# Reading a nanobody's interface with HPr

A leucine offers its greasy side chain from a helix of our target, the phosphocarrier protein HPr from Desulfovibrionales. Here we compare variants of a nanobody (VHH) modelled against that leucine and its neighbours. Every structure and every shift in binding is computed, not measured.

Target sequence: MDTQTNVSETQRQYLTRRVCVVNELGLHARPAARLAQEAQKFSSRILLKAGAQEVDAKSILDILTLAARNGCGLEIMASGEDAAQAVEHLARLFRTKFQEG

Starting nanobody: QVQLVESGGGMVQPGGSLRLSCAASGFTVDDFYDSWVRRAPGKGPEWVSTIHSIDGEPSYADSVKGRFTISRDNAKNTLYLQMNSLKPEDTALYYCARTVLGPGGPGKIHWGQGTQVTVSS

Co-folded model of the target and the binder:
């Protein structure tokens, strides 16, 4: 078993999924909190990317810095044992407007 | 320069109450989120509550709902956290943070230095 487990962050393989903010008020405090809380259920490292900006999907304050409005395209990026499940679950949150109706 | 200064921490027995304050100065942007984040010994940061500067709508972590109330006094530019029914697991260093929403640019997070809350019998 190889005892070296380090992979630089720039060399990590991320599963990615494009999503769109369809909430009329954008990714404001309530959906941002829901997104972070759901992301925290997964062991994977999860990032949200908006253009050149990447933030930790498990941090509500980081998510709020995106200021992602209705119509904004984002990428969900996940790496880890449960990355596929994480990407699918979080993408569903975007499609269902974080259950805001 | 911008500044956030927390106060109101202290020692309290389980079931007790504390009110934290966060005085903000030097900020010129009116559209922001104010948040409380806590860090227990040996743990990473845990989000507690957020309130929007304009609409005043609060959000809470599940672990504090019904016990904590976030509010702002706009005239004093001060953020509050009323903490009731405190439990030992609420023991942490409590930080206020302001996420300012810049026009056309990414938001920025500003942090205070924290105020200690200790809940023990």
């Amino acid at each position: 078993m190889d005892t070296q487990t380090n992979v630089s962050e720039t060399q990590r393989q991320y599963l990615t999924r494009r999503v769109c903010v369809v909430n009329e008020l954008g990714l404001h405090a309530r959906p941002a909190a829901r997104l972070a809380q759901e992301a925290q259920k997964f062991s994977s490292r999860i990032l949200l990317k908006a253009g050149a900006q990447e933030v930790d999907a498990k941090s509500i304050l980081d998510i709020l810095t995106l200021a992602a409005r209705n119509g904004c395209g984002l990428e969900i990026m996940a790496s880890g044992e449960d990355a596929a499940q994480a990407v699918e679950h979080l993408a569903r949150l975007f499609r269902t407007k974080f259950q805001e109706g | 320069q911008v500044q956030l200064v927390e106060s109101g921490g202290g020692m309290v027995q389980p079931g007790g109450s504390l009110r934290l304050s966060c005085a903000a100065s030097g900020f010129t942007v009116d559209d922001f989120y104010d948040s409380w984040v806590r860090r227990a010994p040996g743990k990473g940061p845990e989000w507690v509550s957020t309130i929007h500067s304009i609409d005043g709508e609060p959000s809470y972590a599940d672990s504090v709902k019904g016990r904590f109330t976030i509010s702002r006094d706009n005239a004093k530019n001060t953020l509050y956290l009323q903490m009731n029914s405190l439990k030992p697991e609420d023991t942490a260093l409590y930080y206020c943070a302001r996420t300012v929403l810049g026009p056309g640019g990414p938001g920025k997070i500003h942090w205070g230095q924290g105020t200690q809350v200790t809940v023990s019998s």

Numbering runs sequentially along each chain, without an antibody scheme. The leucine is target L61, and in the starting model the binder's S35, V37, I109 and W111 gather around it. Nearby, binder W47 rests on target A33 and I60. Each round edits the best design so far, at sites in the binder's variable regions, CDR1 to CDR3.

## Around target T65, L64 and A29

Round 1 tries G107->A in CDR3, where the glycine's backbone hydrogen-bonds to the backbone of target T65. What is the verdict on binding?

Result: Unfavorable, with weaker binding predicted. The variant has no reliable pose, so there are no contacts to explain the decline. Glycine stays.

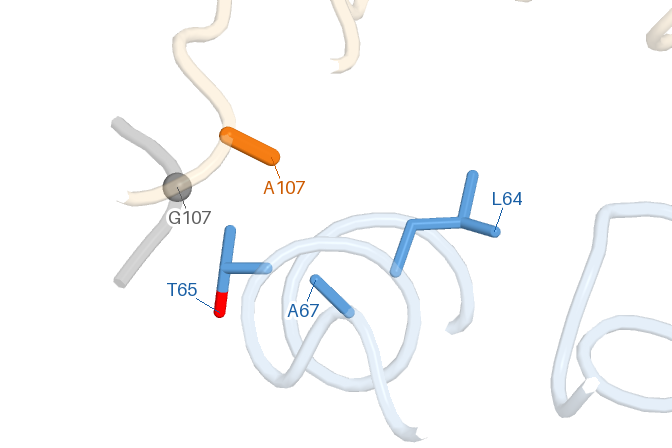
G107->A beside target L64, T65 and A67, with the old side chain gray, the new one orange and target residues blue. Each close-up shows one of several predicted models, with close polar atoms joined by dashes; only those that persist from model to model count as bonds in the text.

Round 2 pairs two edits, T50->V/K108->R. T50 in CDR2 rests on target A29, while K108 in CDR3 only grazes target T65. Does the pair make a weaker binder?

Result: No, a stronger one is predicted, and both edits carry forward. V50 lightly brushes target A29 and L64, and R108 has no lasting contact. Trading a hydroxyl for a methyl may suit those nonpolar neighbours, but this round cannot divide the credit.

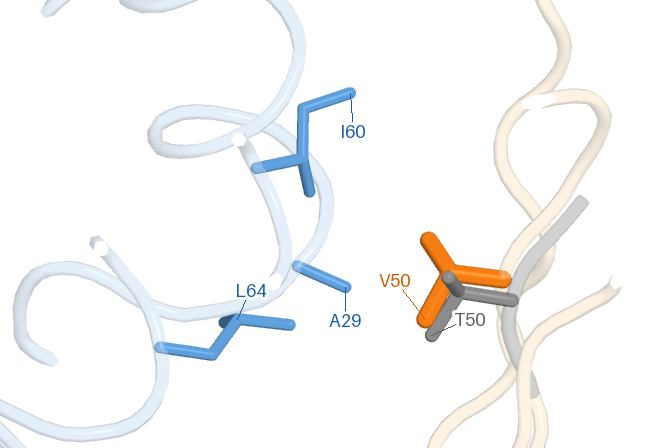
T50->V with target A29, I60 and L64.

Round 3 makes T99->F in CDR3, where the threonine lies against target L64 and T65. Is this an improvement or a regression?

Result: A large predicted regression, so the edit is dropped. No dependable pose emerges. A phenyl ring is probably too bulky for a position so close to the target helix.

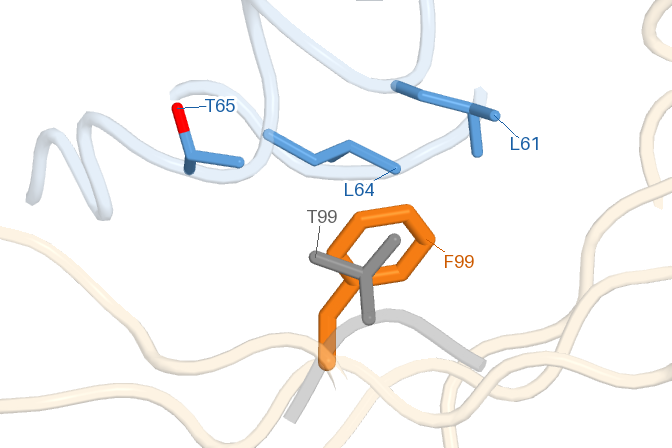
T99->F with target L61, L64 and T65.

Round 4 combines S59->W/I109->F. S59 in CDR2 skims target A29, R30 and A33, and I109 in CDR3 presses on target L61 and T65. Is this version a better binder than the best design so far?

Result: No, it is predicted to be far poorer, and neither edit is kept. The nanobody cannot be placed with confidence. Either aromatic ring could crowd the interface, and we cannot tell which is responsible.

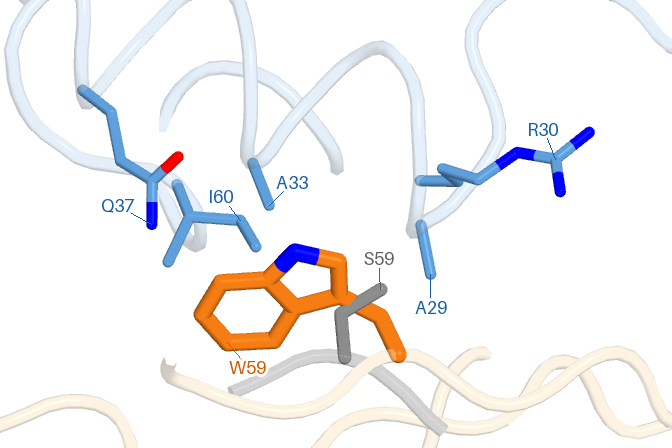
S59->W with target A29, R30, A33, Q37 and I60.

Round 5 applies V50->T, restoring threonine where valine lightly touches target A29 and L64. Would this variant bind less well?

Result: Yes, far less well in the prediction, so V50 stays. The pose shifts and T50 grazes only target A29. Binder S35 loses target L61, while binder L101 gains target A67. Because R108 is unchanged, this comparison isolates the valine, whose nonpolar surface may help seat the nanobody despite its light contact.

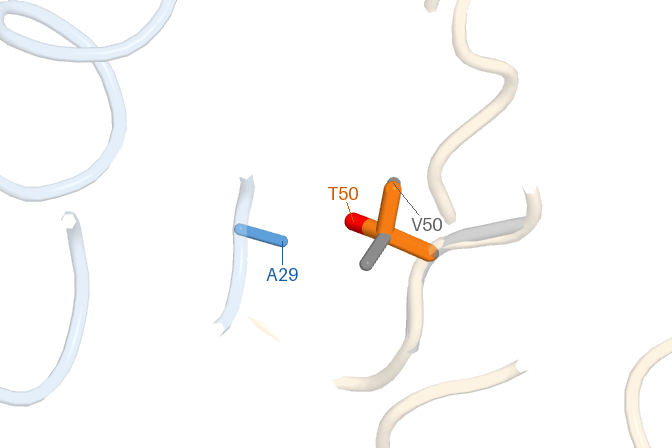
V50->T with target A29, the old binder laid onto the new pose.

## The patch around target L61

Round 6 tests I109->E, replacing the isoleucine that leans on target L61 and T65. If we introduce it, should we expect the binder to improve?

Result: No, expect a steep decline. The model finds no convincing pose, and I109 is retained. A likely reason is the cost of pulling a charged carboxylate out of water to sit against a leucine.

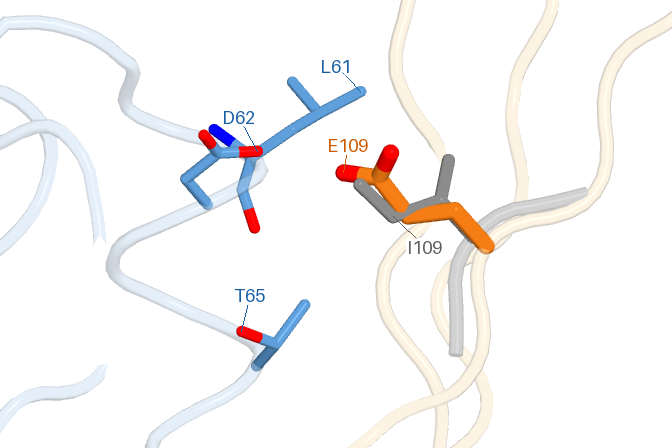
I109->E with target L61, D62 and T65, the variant laid onto the earlier design's pose.

Round 7 brings S35->Y to CDR1, where the small serine sits against target L61. How does the binding verdict fall?

Result: Strongly unfavorable, with much weaker binding predicted, so serine remains. No trustworthy pose is found. Tyrosine probably needs the room that the target's leucine occupies.

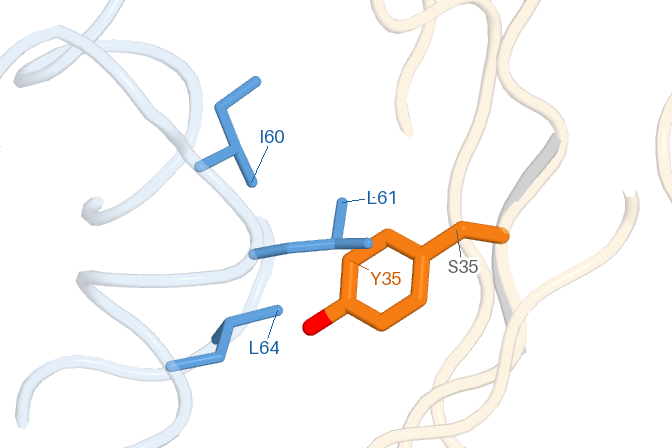
S35->Y with target I60, L61 and L64, the variant laid onto the earlier design's pose.

Round 8 makes T99->V, changing the threonine that contacts target L64 and T65. Does this weaken binding?

Result: No, predicted binding is much stronger, and this becomes the best design so far. V99 keeps those neighbours and also reaches target L61, although binder V37 loses its contact with that leucine. Valine has nearly threonine's shape without the hydroxyl, so it plausibly matches the greasy patch with little added bulk.

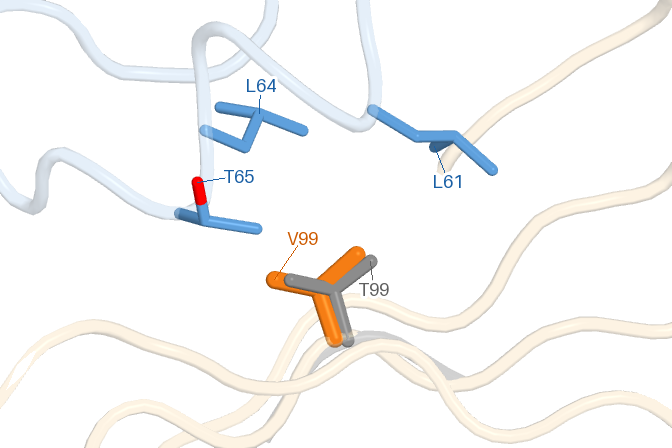
T99->V with target L61, L64 and T65.

Round 9 tries A97->S at the base of CDR3, where alanine just reaches target L61. For binding, is that a step forward or back?

Result: A long step back in the prediction, so A97 stays. S97 still grazes target L61, but binder S35 no longer rests on it. The added hydroxyl may be poorly accommodated beside the leucine, disturbing the packing nearby.

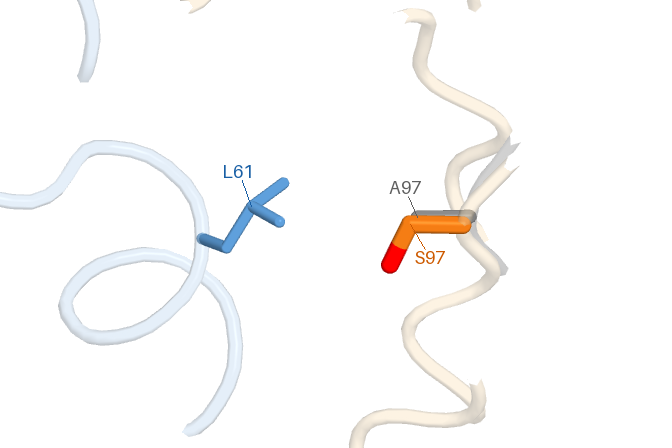
A97->S with target L61.

Round 10 introduces V99->K, replacing the valine nestled against target L61, L64 and T65. Does this version bind better than the best design so far?

Result: No, it is computed to be a far poorer binder, and valine is kept. The nanobody adopts a different pose, in which K99 forms a salt bridge with target D82, hydrogen-bonds to the backbone of target K41 and lies against target F42, D82 and Q85. The leucine patch probably cannot house a long, charged side chain, and attractive contacts elsewhere need not compensate.

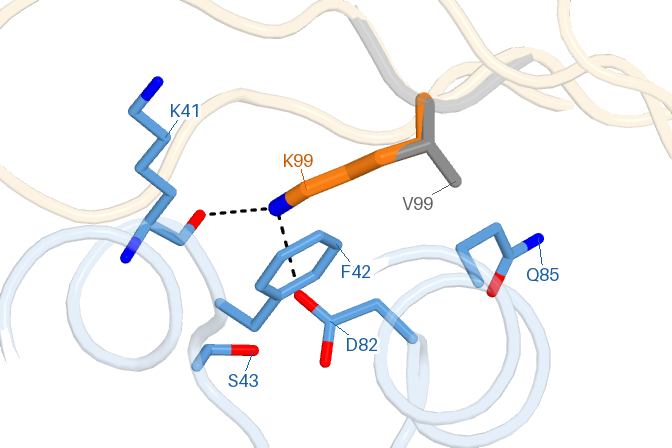
V99->K with target K41, F42, S43, D82 and Q85, the old binder laid onto the new pose.

## Across the site, from target H28 to T65

Round 11 makes P58->T in CDR2, where the proline has no consistent contact with the target. Would the variant bind less well?

Result: No, it is predicted to bind better, and T58 carries forward. The threonine itself only brushes target R30. Its binder neighbour E57, however, now rests on target H28 and hydrogen-bonds both to that histidine and to the backbone of target A29. Removing proline's backbone constraint may let the glutamate settle into place.

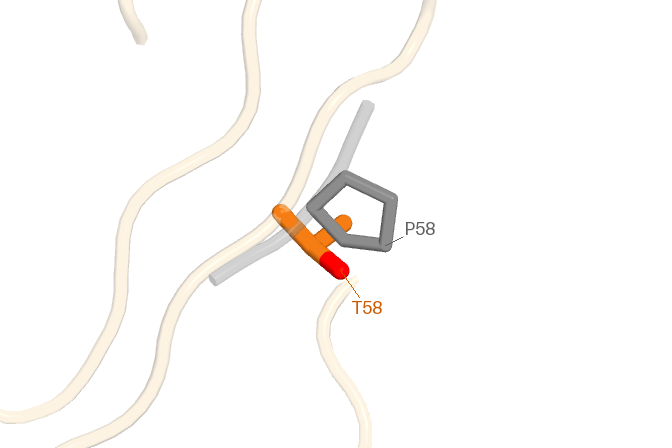
P58->T, with no target residue close enough to be drawn.

Round 12 tests S35->A, removing the hydroxyl from the serine beside target L61. Should we expect an improvement?

Result: No, expect no meaningful change, so the design keeps S35. Alanine contacts target L61 as serine does. Taken with the tyrosine variant, this suggests that small size matters more here than the hydroxyl.

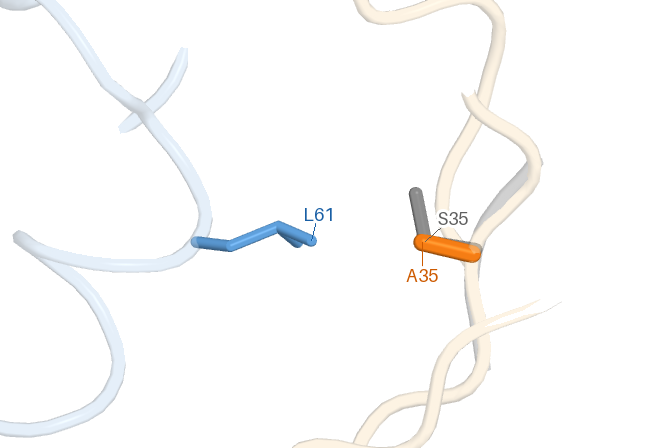
S35->A with target L61.

Round 13 tries G107->H at the glycine that shares a backbone hydrogen bond with target T65. What is the verdict here?

Result: Indifferent, with no real change in predicted binding, and G107 stays. H107 hydrogen-bonds to the backbone of target T65 and lies against that residue. Glycine therefore seems dispensable in this design. Alanine was tested in an earlier background, and the contacts do not explain why it fares differently.

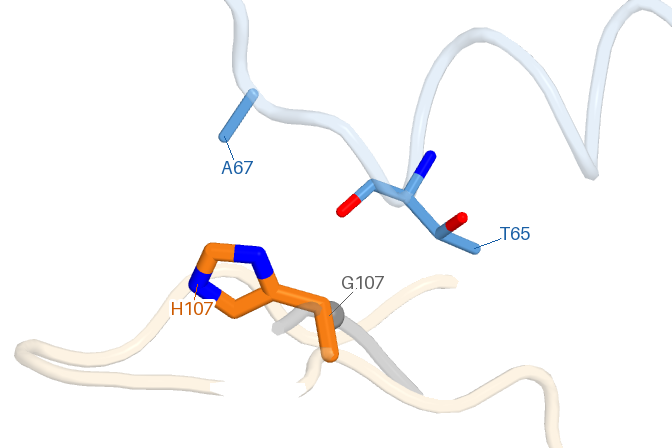
G107->H with target T65 and A67.

Round 14 makes E57->N in CDR2. The glutamate lies along target H28, A29 and R30, hydrogen-bonding to the histidine and to the backbone of the other two, and it forms a salt bridge with the arginine. Does the edit make a weaker binder?

Result: Yes, a weaker one is predicted, so E57 is retained. N57 holds no stable contact with the target. Being shorter and neutral, asparagine cannot form the salt bridge and probably falls short of the hydrogen-bond partners.

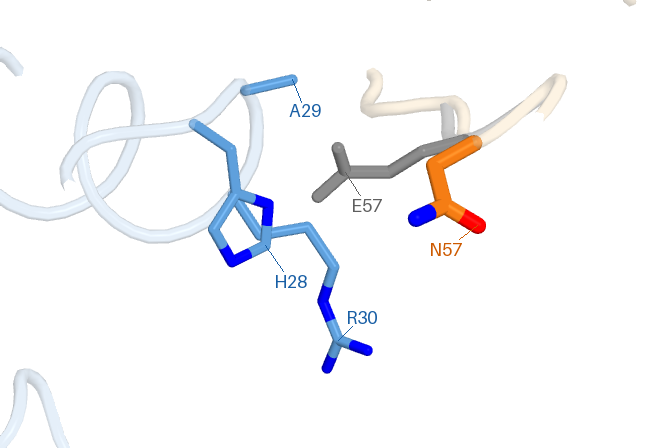
E57->N with target H28, A29 and R30.

Round 15 combines S59->G/G107->L. The serine lightly touches target A29 and A33, and the glycine makes its backbone hydrogen bond to target T65. Is the pair an improvement or a regression?

Result: A large predicted regression, and both edits are set aside. No reliable pose is obtained. Glycine might loosen CDR2, or leucine might fit CDR3 poorly, but neither edit is tested alone.

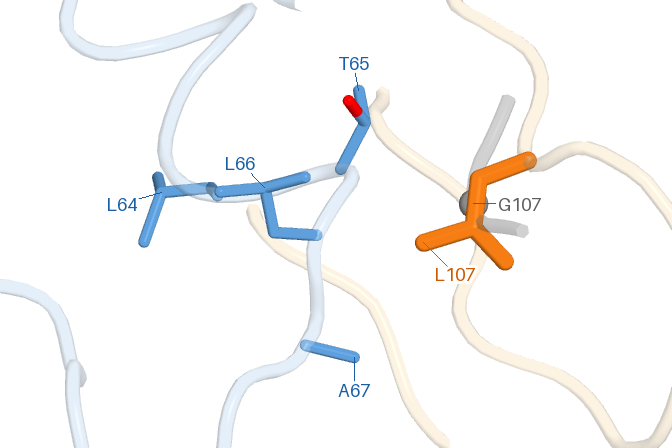
G107->L with target L64, T65, L66 and A67.

Round 16 tests T58->Y, at the threonine that grazes target R30. Is this a better binder than the best design so far?

Result: No, the two are predicted to be on par, and T58 remains. Y58 hydrogen-bonds to target R30 through its own backbone. That such different side chains perform alike fits the idea that the earlier gain comes from losing proline.

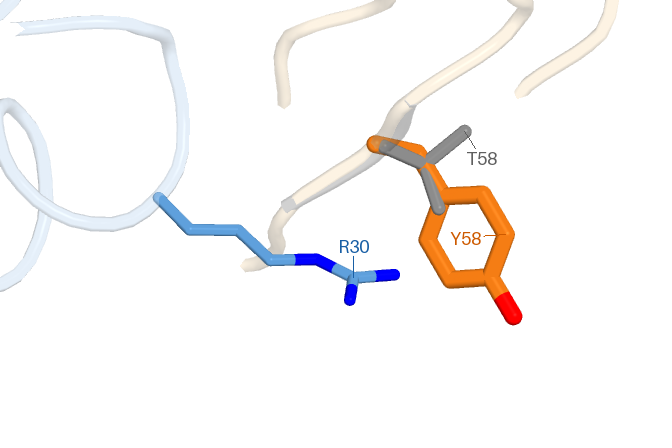
T58->Y with target R30.

Round 17 makes Y33->K in CDR1, where the tyrosine rests on target A29 and L64. Would this variant bind less well?

Result: Yes, far less well according to the prediction, so Y33 stays. The variant finds no dependable pose. A flexible, charged lysine is probably a poor substitute for a broad ring over those nonpolar residues.

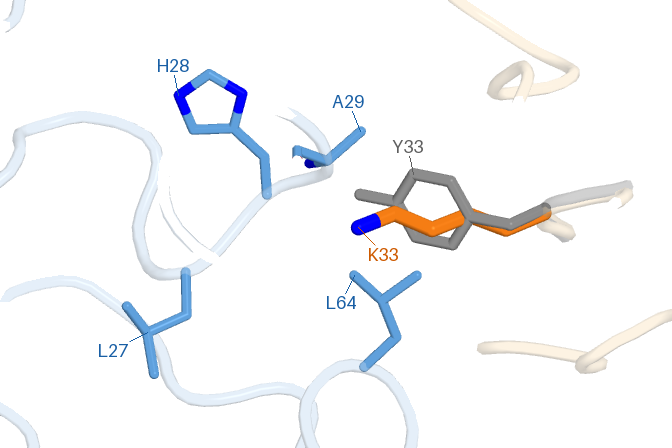
Y33->K with target L27, H28, A29 and L64, the variant laid onto the earlier design's pose.

## The interface as a whole

The best design overall is the round 11 variant, which carries T50->V/P58->T/T99->V/K108->R. It is predicted to bind far better than the start, and its interface is modelled with confidence.

Final nanobody: QVQLVESGGGMVQPGGSLRLSCAASGFTVDDFYDSWVRRAPGKGPEWVSVIHSIDGETSYADSVKGRFTISRDNAKNTLYLQMNSLKPEDTALYYCARVVLGPGGPGRIHWGQGTQVTVSS

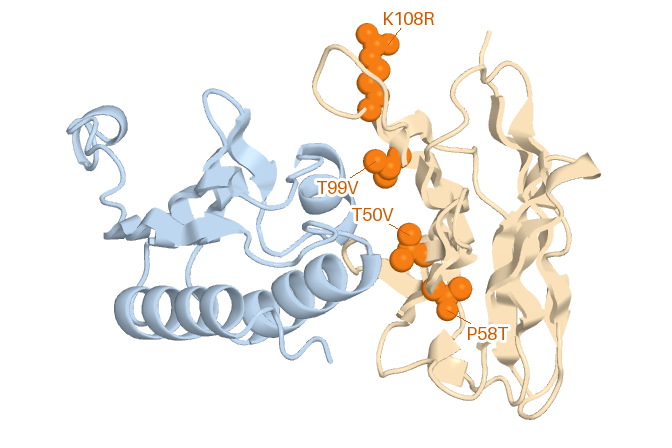
The whole final complex, with the target pale blue, the binder pale orange and side chains that differ from the start as orange spheres.

What does HPr want from a binder? The predictions favor a snug, largely nonpolar surface over target L61, L64 and T65. On the binder, that means a compact valine at 99, isoleucine at 109, alanine at 97 and a small serine or alanine at 35, with Y33 and V50 facing target A29 and L64. The binder's W47 and W111 add packing, though neither is varied, and its position 107 hydrogen-bonds to target T65 as either glycine or histidine.

Beside target H28, A29 and R30, the predictions favor polar chemistry: a long, acidic glutamate at binder position 57, followed by threonine or tyrosine in place of proline. On the binder's nonpolar face, they argue against aromatic rings at 35 or 99, charges at 33, 99 or 109, and even a small hydroxyl at 50, 97 or 99.